The target was a bacterial toxin of the BrnT family, the toxic half of a toxin–antitoxin pair. Its site combined exposed strands, neighbouring loops and the N-terminus, with acidic side chains lying among aromatic ones.

The target sequence: MDFDFIWDDEKYQRVVADHAVRFYEVVSAFDDPNGYETNDPAGHSDRWLWVGQTVQGRILAVVYTEEELPLYRLITAFDAEGRWLDAYHQRQRI

The binder was a nanobody, and it began as: EVQLVESGGGLVQPGGSLRLSCAASGFSLGDGRSIGWVRRAPGKGEELVARILPYNGGTYYADSVKGRFTISADISKNTAYLQMNSLRVEDTAVYYCARPGYDRSTGRMILIWGQGTLVTVSS

Predicted structure:
């Protein structure tokens, strides 16, 4: 079952302005065979964080929620830093 | 090869309980990805029932099952479980264990699932 994505336009524009992350980069990061999942950094139980690398080599942290399978709602996205970036690289070596 | 095998389904009366199991092979449940349960009721689409990140214990439950169902995982046995209590007729469905997996033939991340196990809740 292929994943599908939606993004509220107002939130997307803010992400572009604040983090320079475009929708096509997020989609690419989800297709990363080495990507991993973790809990929402703000602690919302219905949101998740995907950490994955785009085809251009950028490693993103993407906050999302399940809308209705296979549809996911994107919340925000930014460059992965700190522990998320470290974990991404450590998982590659295992 | 990545495989998921569901078991534990059956016929049960309303108010009863069942425990579903999902045996995983070809990957470790501790690998940094979630595993969950999806159900398909007759004439309906797929509903995500519950999801767990085994390596840290983070969980999600659909509103329709909160307080009645409990998802768990045992990494040492590479098995996930769904404890279903206080079952209702509307819980009748085929239950699939599912997780994200990379499809090498398409280059896409997809939802991988097993053959399913039938749960029938009926008087």

Residues are numbered sequentially along each chain, without an antibody numbering scheme. Nothing was measured in a laboratory: every structure and every outcome came from computation.

At the start, the binder's CDR1 and CDR2 gathered around target Glu37, with CDR2 also reaching Trp48 and Glu66. CDR3 covered the target's Met1, Phe3, Asp31 and Pro33. Each design made one substitution in the working design, meaning the best one up to that point.

## Design 1: G107L

We begin in CDR3, where G107L was predicted to diminish binding. The binder's Gly107 had only grazed target Asp31, and leucine found no lasting partner. Elsewhere, binder Tyr55 lost its hydrogen bond to target Thr38, and binder Arg33 moved its hydrogen bonds from the backbone of target Pro33 and Gly35 to that of Phe30 and Asp32. The greasy side chain apparently offered nothing in return, and the starting sequence stayed.

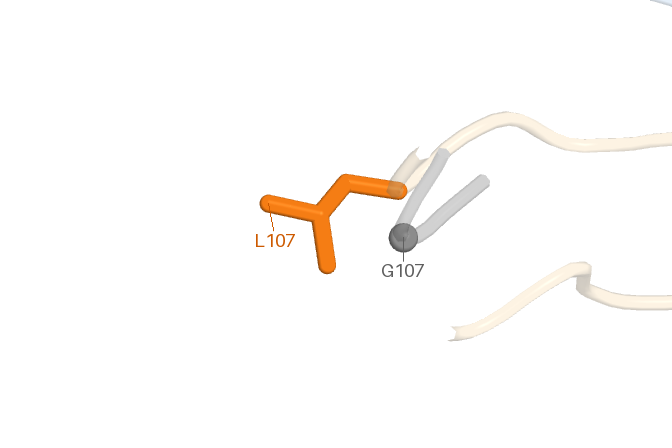
G107L, with the old binder laid onto the new pose, the old side chain gray and the new one orange; target residues, blue in close-ups, are here too distant to be drawn. Dashes in these pictures mark polar contacts in a single prediction; the text follows the consensus of the predictions, so the two can differ.

## Design 2: L53R

With L53R in CDR2, predicted affinity decreased sharply. The binder's Leu53 had rested against target Glu37, Thr38 and Trp48. The arginine variant could not be placed reliably, so its contacts were unknown, but a long, charged side chain plausibly fitted badly where a compact hydrophobic one had sat.

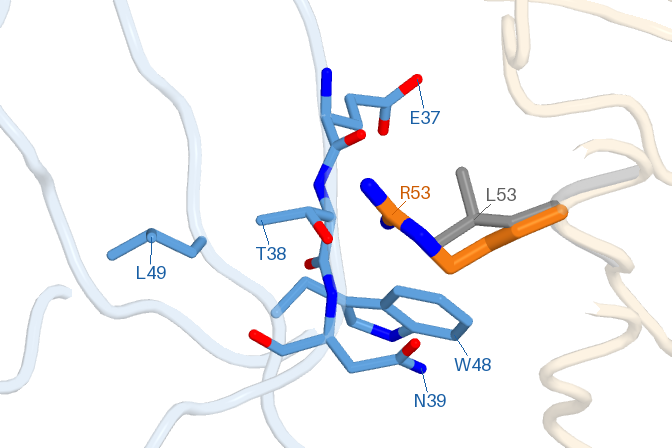
L53R, with the variant laid onto the earlier pose beside target Glu37, Thr38, Asn39 and Trp48.

## Design 3: R51K

R51K, also in CDR2, was predicted to boost binding. Lysine did everything arginine had done: it formed salt bridges with target Glu37 and Glu66, lay against Trp48 and Glu66, and hydrogen-bonded to Tyr64. Farther off, binder Tyr102 gained contact with target Asp31, while binder Pro100 left target Phe3. The contacts did not clearly explain the gain, though lysine's smaller charged tip may have fitted more easily. Lys51 entered the working design.

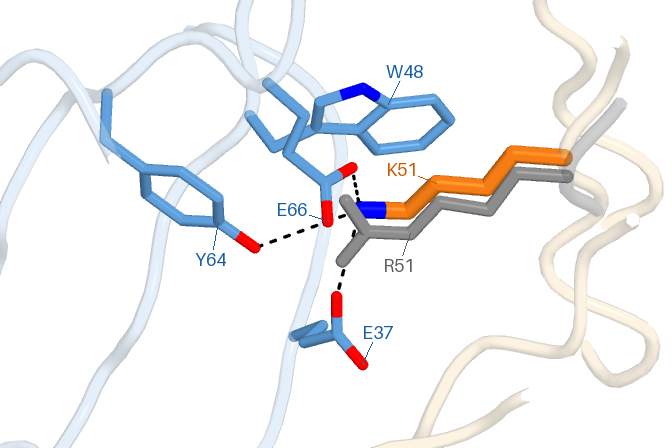
R51K among target Glu37, Trp48, Tyr64 and Glu66.

## Design 4: R108T

Back in CDR3, R108T brought a large decrease in predicted affinity. The binder's Arg108 had leaned on target Asp31 and formed a salt bridge with it. Threonine, short and neutral, merely brushed target Asp4, and binder Leu53 also came away from target Trp48. Losing the charge pair was the likeliest cause.

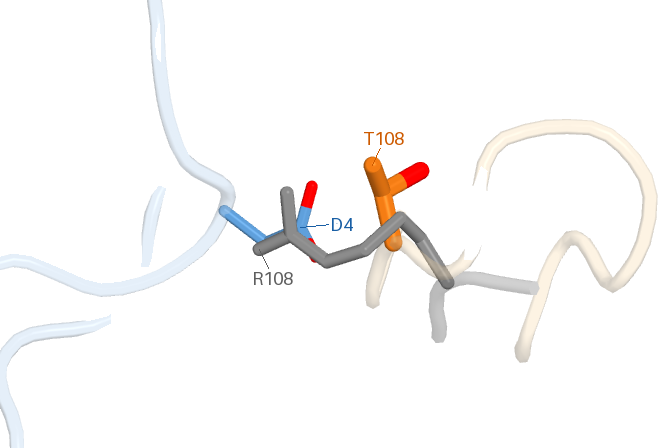
R108T near target Asp4, with the old binder laid onto the new pose.

## Design 5: G58D

The CDR2 substitution G58D was predicted to diminish binding greatly. The binder's Gly58 had made glancing contact with target Asn39 and Trp48, whereas aspartate held on to nothing. A new salt bridge from binder Arg104 to target Asp31 did not rescue the design. Perhaps an acid was unwelcome near this acidic surface, or the loop needed glycine's flexibility.

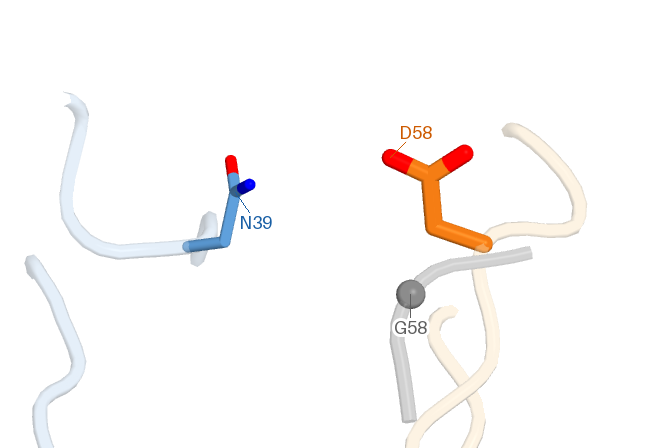
G58D beside target Asn39.

## Design 6: R33Y

Turning to CDR1, predicted affinity decreased steeply with R33Y. The binder's Arg33 had donated hydrogen bonds to the backbone of target Pro33 and Gly35 while lying against Trp50. No trustworthy arrangement emerged for the tyrosine variant, so we can only suspect that a rigid ring could not follow the path of the flexible arginine.

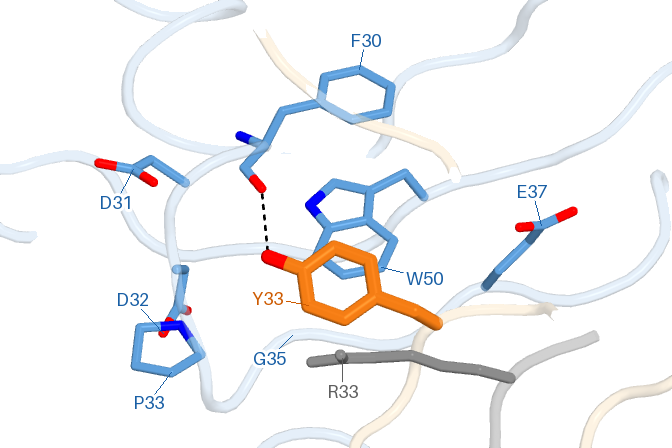
R33Y with target residues including Pro33, Gly35, Glu37 and Trp50.

## Design 7: R108L

R108L in CDR3 was predicted to diminish binding severely. The salt bridge to target Asp31 vanished, leucine settled against target Asp4, and the nanobody shifted on the toxin. A polar and a hydrophobic replacement had now fared alike, which suggested that arginine's charge and reach were what mattered.

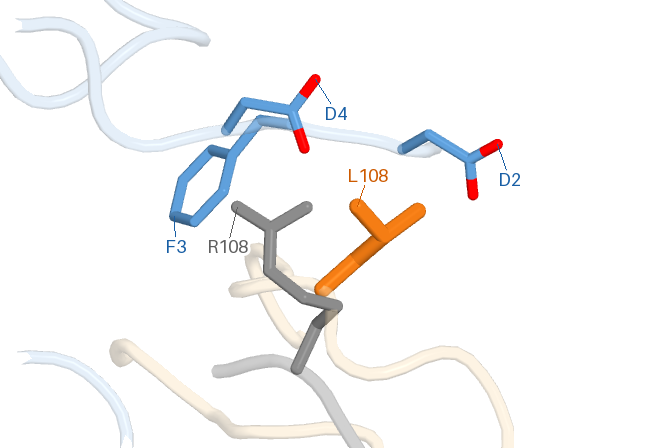
R108L near target Asp2, Phe3 and Asp4, with the old binder laid onto the new pose.

## Design 8: N56S

After N56S in CDR2, predicted affinity decreased by a wide margin. The binder's Asn56 had hydrogen-bonded to target Asn39. Serine instead bonded to the backbone of target Glu37 and touched Thr38, while binder Tyr55 lost its own bond to that backbone. The shorter side chain may have drawn the loop out of position, so that a new hydrogen bond came at the expense of existing ones.

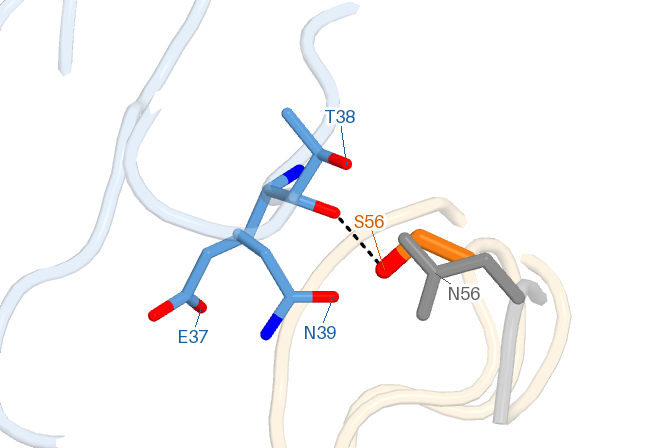
N56S along target Glu37, Thr38 and Asn39, with the old binder laid onto the new pose.

## Design 9: R33W

A large decrease in predicted affinity followed R33W in CDR1. Tryptophan lay against target Phe30 and Trp50 but lacked arginine's hydrogen bonds to the target backbone. Binder Tyr55, Tyr60 and Tyr102 also lost their respective contacts with target Thr38, Asp46 and Pro33. Together with the tyrosine result, this suggested that a bulky ring here disturbed the wider interface.

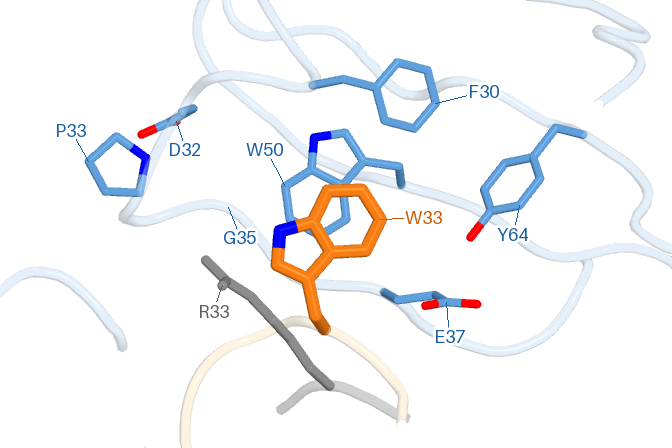
R33W with target residues including Phe30, Pro33, Gly35 and Trp50.

## Design 10: K51T

In CDR2, K51T was predicted to diminish binding. Threonine still touched target Trp48 and hydrogen-bonded to Glu66, but lysine's salt bridges to Glu37 and Glu66 were gone, as was its bond to Tyr64. Arginine and lysine had both spanned those acids, so a long, positive side chain seemed to suit this spot. The working design kept Lys51.

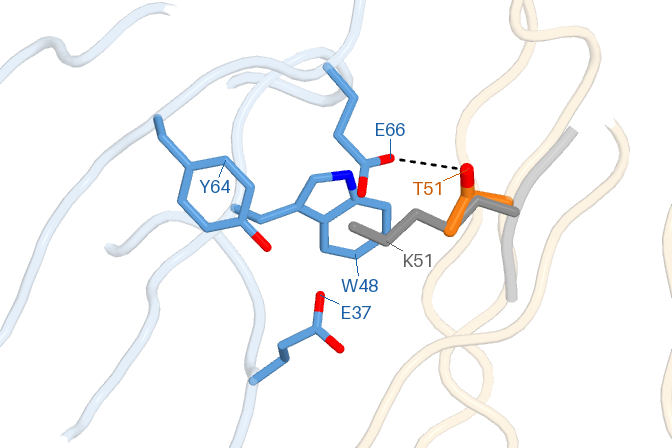
K51T among target Glu37, Trp48, Tyr64 and Glu66.

## Design 11: Y102L

Predicted affinity decreased greatly when CDR3 received Y102L. The binder's Tyr102 had covered target Asp31 and Pro33. Leucine kept the Asp31 contact but exchanged Pro33 for target Val27, and the binder changed its seating. Aromatic rings often stack well on proline, and that flat contact may have helped hold the nanobody in place.

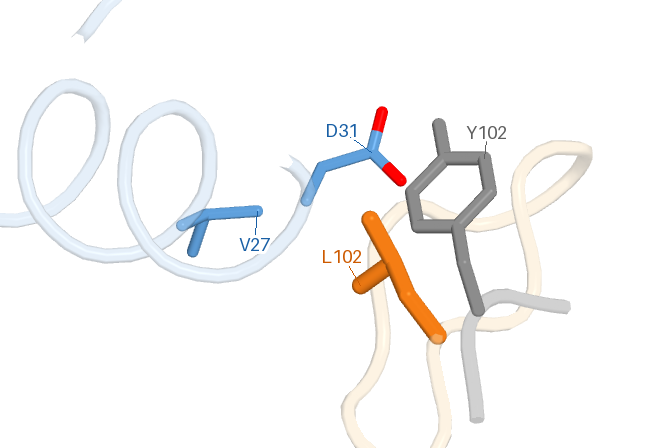
Y102L beside target Val27 and Asp31, with the old binder laid onto the new pose.

## Design 12: L111E

L111E, near the end of CDR3, was predicted to diminish binding strongly. The binder's Leu111 had nestled against target Met1 and Phe3, with a main-chain hydrogen bond to Met1. Glutamate kept the Phe3 contact and bonded to target Tyr72, but lost Met1 and sat close to target Glu66. Repulsion between the acids probably compounded the loss of hydrophobic packing.

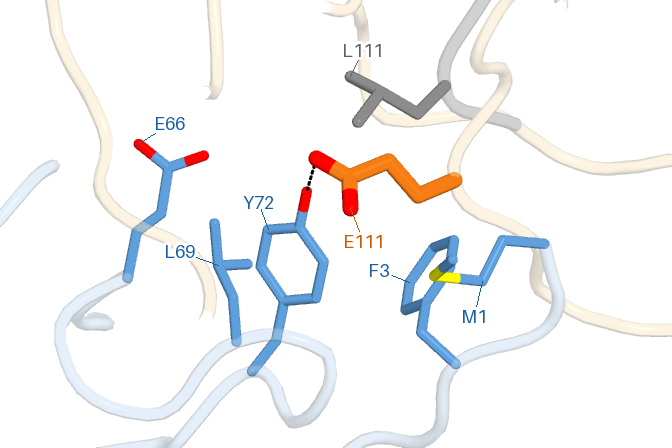
L111E among target Met1, Phe3, Glu66, Leu69 and Tyr72.

## Design 13: R33L

With R33L in CDR1, predicted affinity was essentially unchanged. Leucine gave up the hydrogen bonds to target Pro33 and Gly35, yet stayed against Trp50 and added contact with Tyr36 and Glu37. Those bonds therefore looked replaceable by packing, and the trouble with the aromatics was more likely their shape or bulk. The working design retained Arg33.

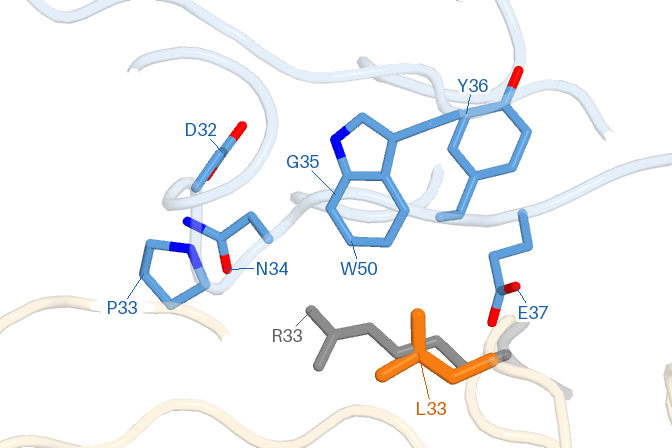
R33L with target residues including Pro33, Gly35, Tyr36, Glu37 and Trp50.

## Design 14: G32K

Next door in CDR1, G32K was predicted to boost binding. Lysine preserved glycine's main-chain hydrogen bond with target Glu37 and laid its side chain against target Tyr36. Meanwhile, binder Arg108 gained a bond to the backbone of target Phe3, and binder Arg33 left target Trp50. The lysine formed no salt bridge, so the benefit may have come from its hydrocarbon stem covering the tyrosine. Lys32 joined Lys51 in the working design.

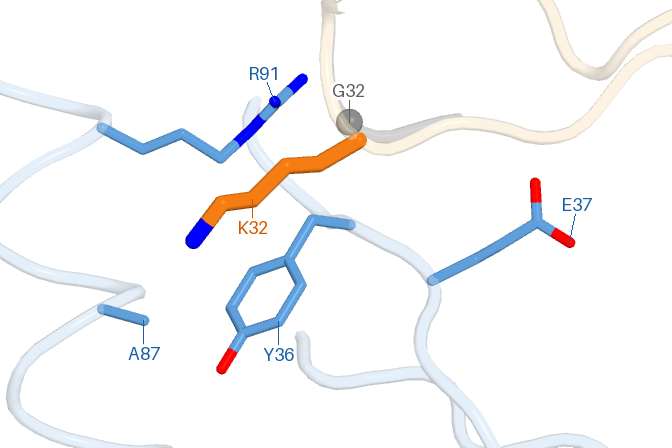
G32K near target Tyr36, Glu37, Ala87 and Arg91.

## Design 15: T59S

T59S in CDR2 left predicted affinity about where it was. Threonine and serine both only skimmed target Ser45 and Trp48, so the missing methyl group presumably had little to do. Binder Ile110 lost contact with target Met1 at no evident cost. The substitution was not carried forward.

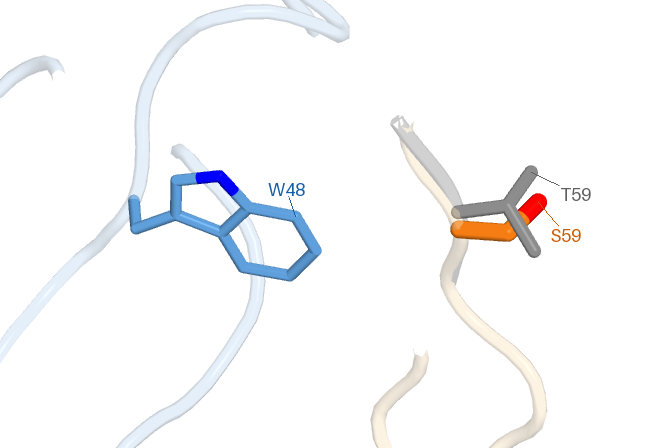
T59S beside target Trp48.

## Design 16: G107K

For G107K in CDR3, no appreciable change in binding was predicted. Like glycine, lysine made only fleeting contact with target Asp31, so having an acid nearby did not guarantee a salt bridge. Glycine was evidently not essential here, and lysine may have tolerated an exposed position better than leucine had. The working design kept Gly107.

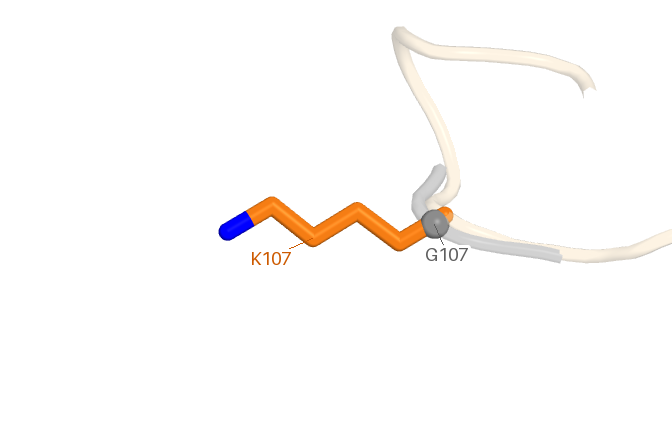
G107K, with no target residue near enough to be drawn.

## Design 17: P100K

With P100K, early in CDR3, predicted affinity increased. The binder's Pro100 had scarcely reached target Glu37 and Trp50. Lysine extended along target Glu37, Trp50, Tyr64 and Tyr72, formed salt bridges with Glu37 and Glu66, and hydrogen-bonded to Tyr64. Binder Tyr60 also gained a bond to target Glu67. Lysine seemed to suit both aspects of this pocket, offering a hydrocarbon stem to the rings and a positive tip to the acids. It was kept.

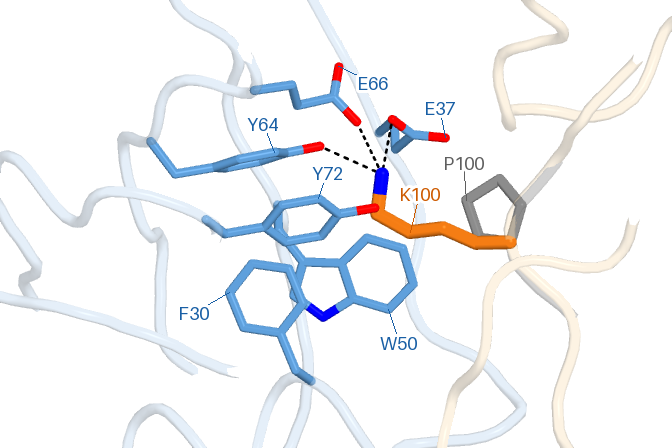
P100K among target Phe30, Glu37, Trp50, Tyr64, Glu66 and Tyr72.

## What the target wanted

The best design overall combined G32K, R51K and P100K, and its predicted affinity was far above that of the start, with a confidently modelled interface.

Its sequence: EVQLVESGGGLVQPGGSLRLSCAASGFSLGDKRSIGWVRRAPGKGEELVAKILPYNGGTYYADSVKGRFTISADISKNTAYLQMNSLRVEDTAVYYCARKGYDRSTGRMILIWGQGTLVTVSS

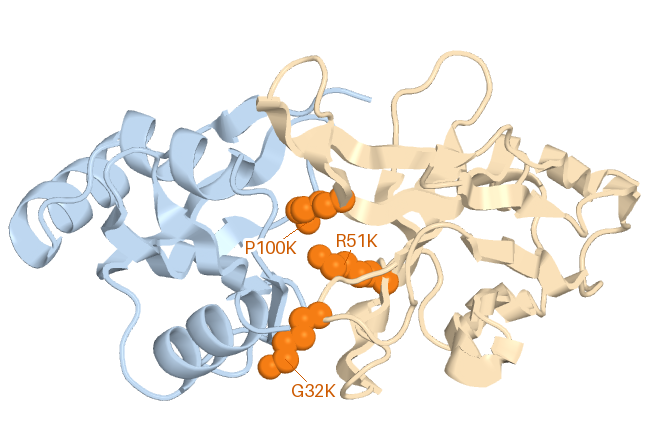
The whole final complex, with the target pale blue, the binder pale orange and the side chains that differ from the start as orange spheres.

So what should you take away? The predictions favored long, positive side chains that actually reached the target's acids. Lysines at binder positions 51 and 100 shared target Glu37 and Glu66 amid aromatic residues, and arginine at 108 paired with target Asp31. Positive charge alone was not enough, since lysine at 107 added nothing and arginine at 53 was strongly disfavored.

Around those charge pairs, the predictions favored close packing and well-placed hydrogen bonds. On the binder, that meant leucine at 53 against target Trp48, leucine at 111 against target Met1 and Phe3, tyrosine at 102 over target Pro33, and asparagine at 56 bonded to target Asn39. Lysine at 32 added contact with target Tyr36 while preserving the main-chain bond to Glu37. Binder position 33 accepted arginine or leucine, and 59 accepted threonine or serine.

The things to avoid in the binder, on these predictions, were acids at 58 and 111, large aromatic rings at 33, leucine at 107, and shorter replacements at 51, 56, 102 or 108 that gave up the partners those positions already held.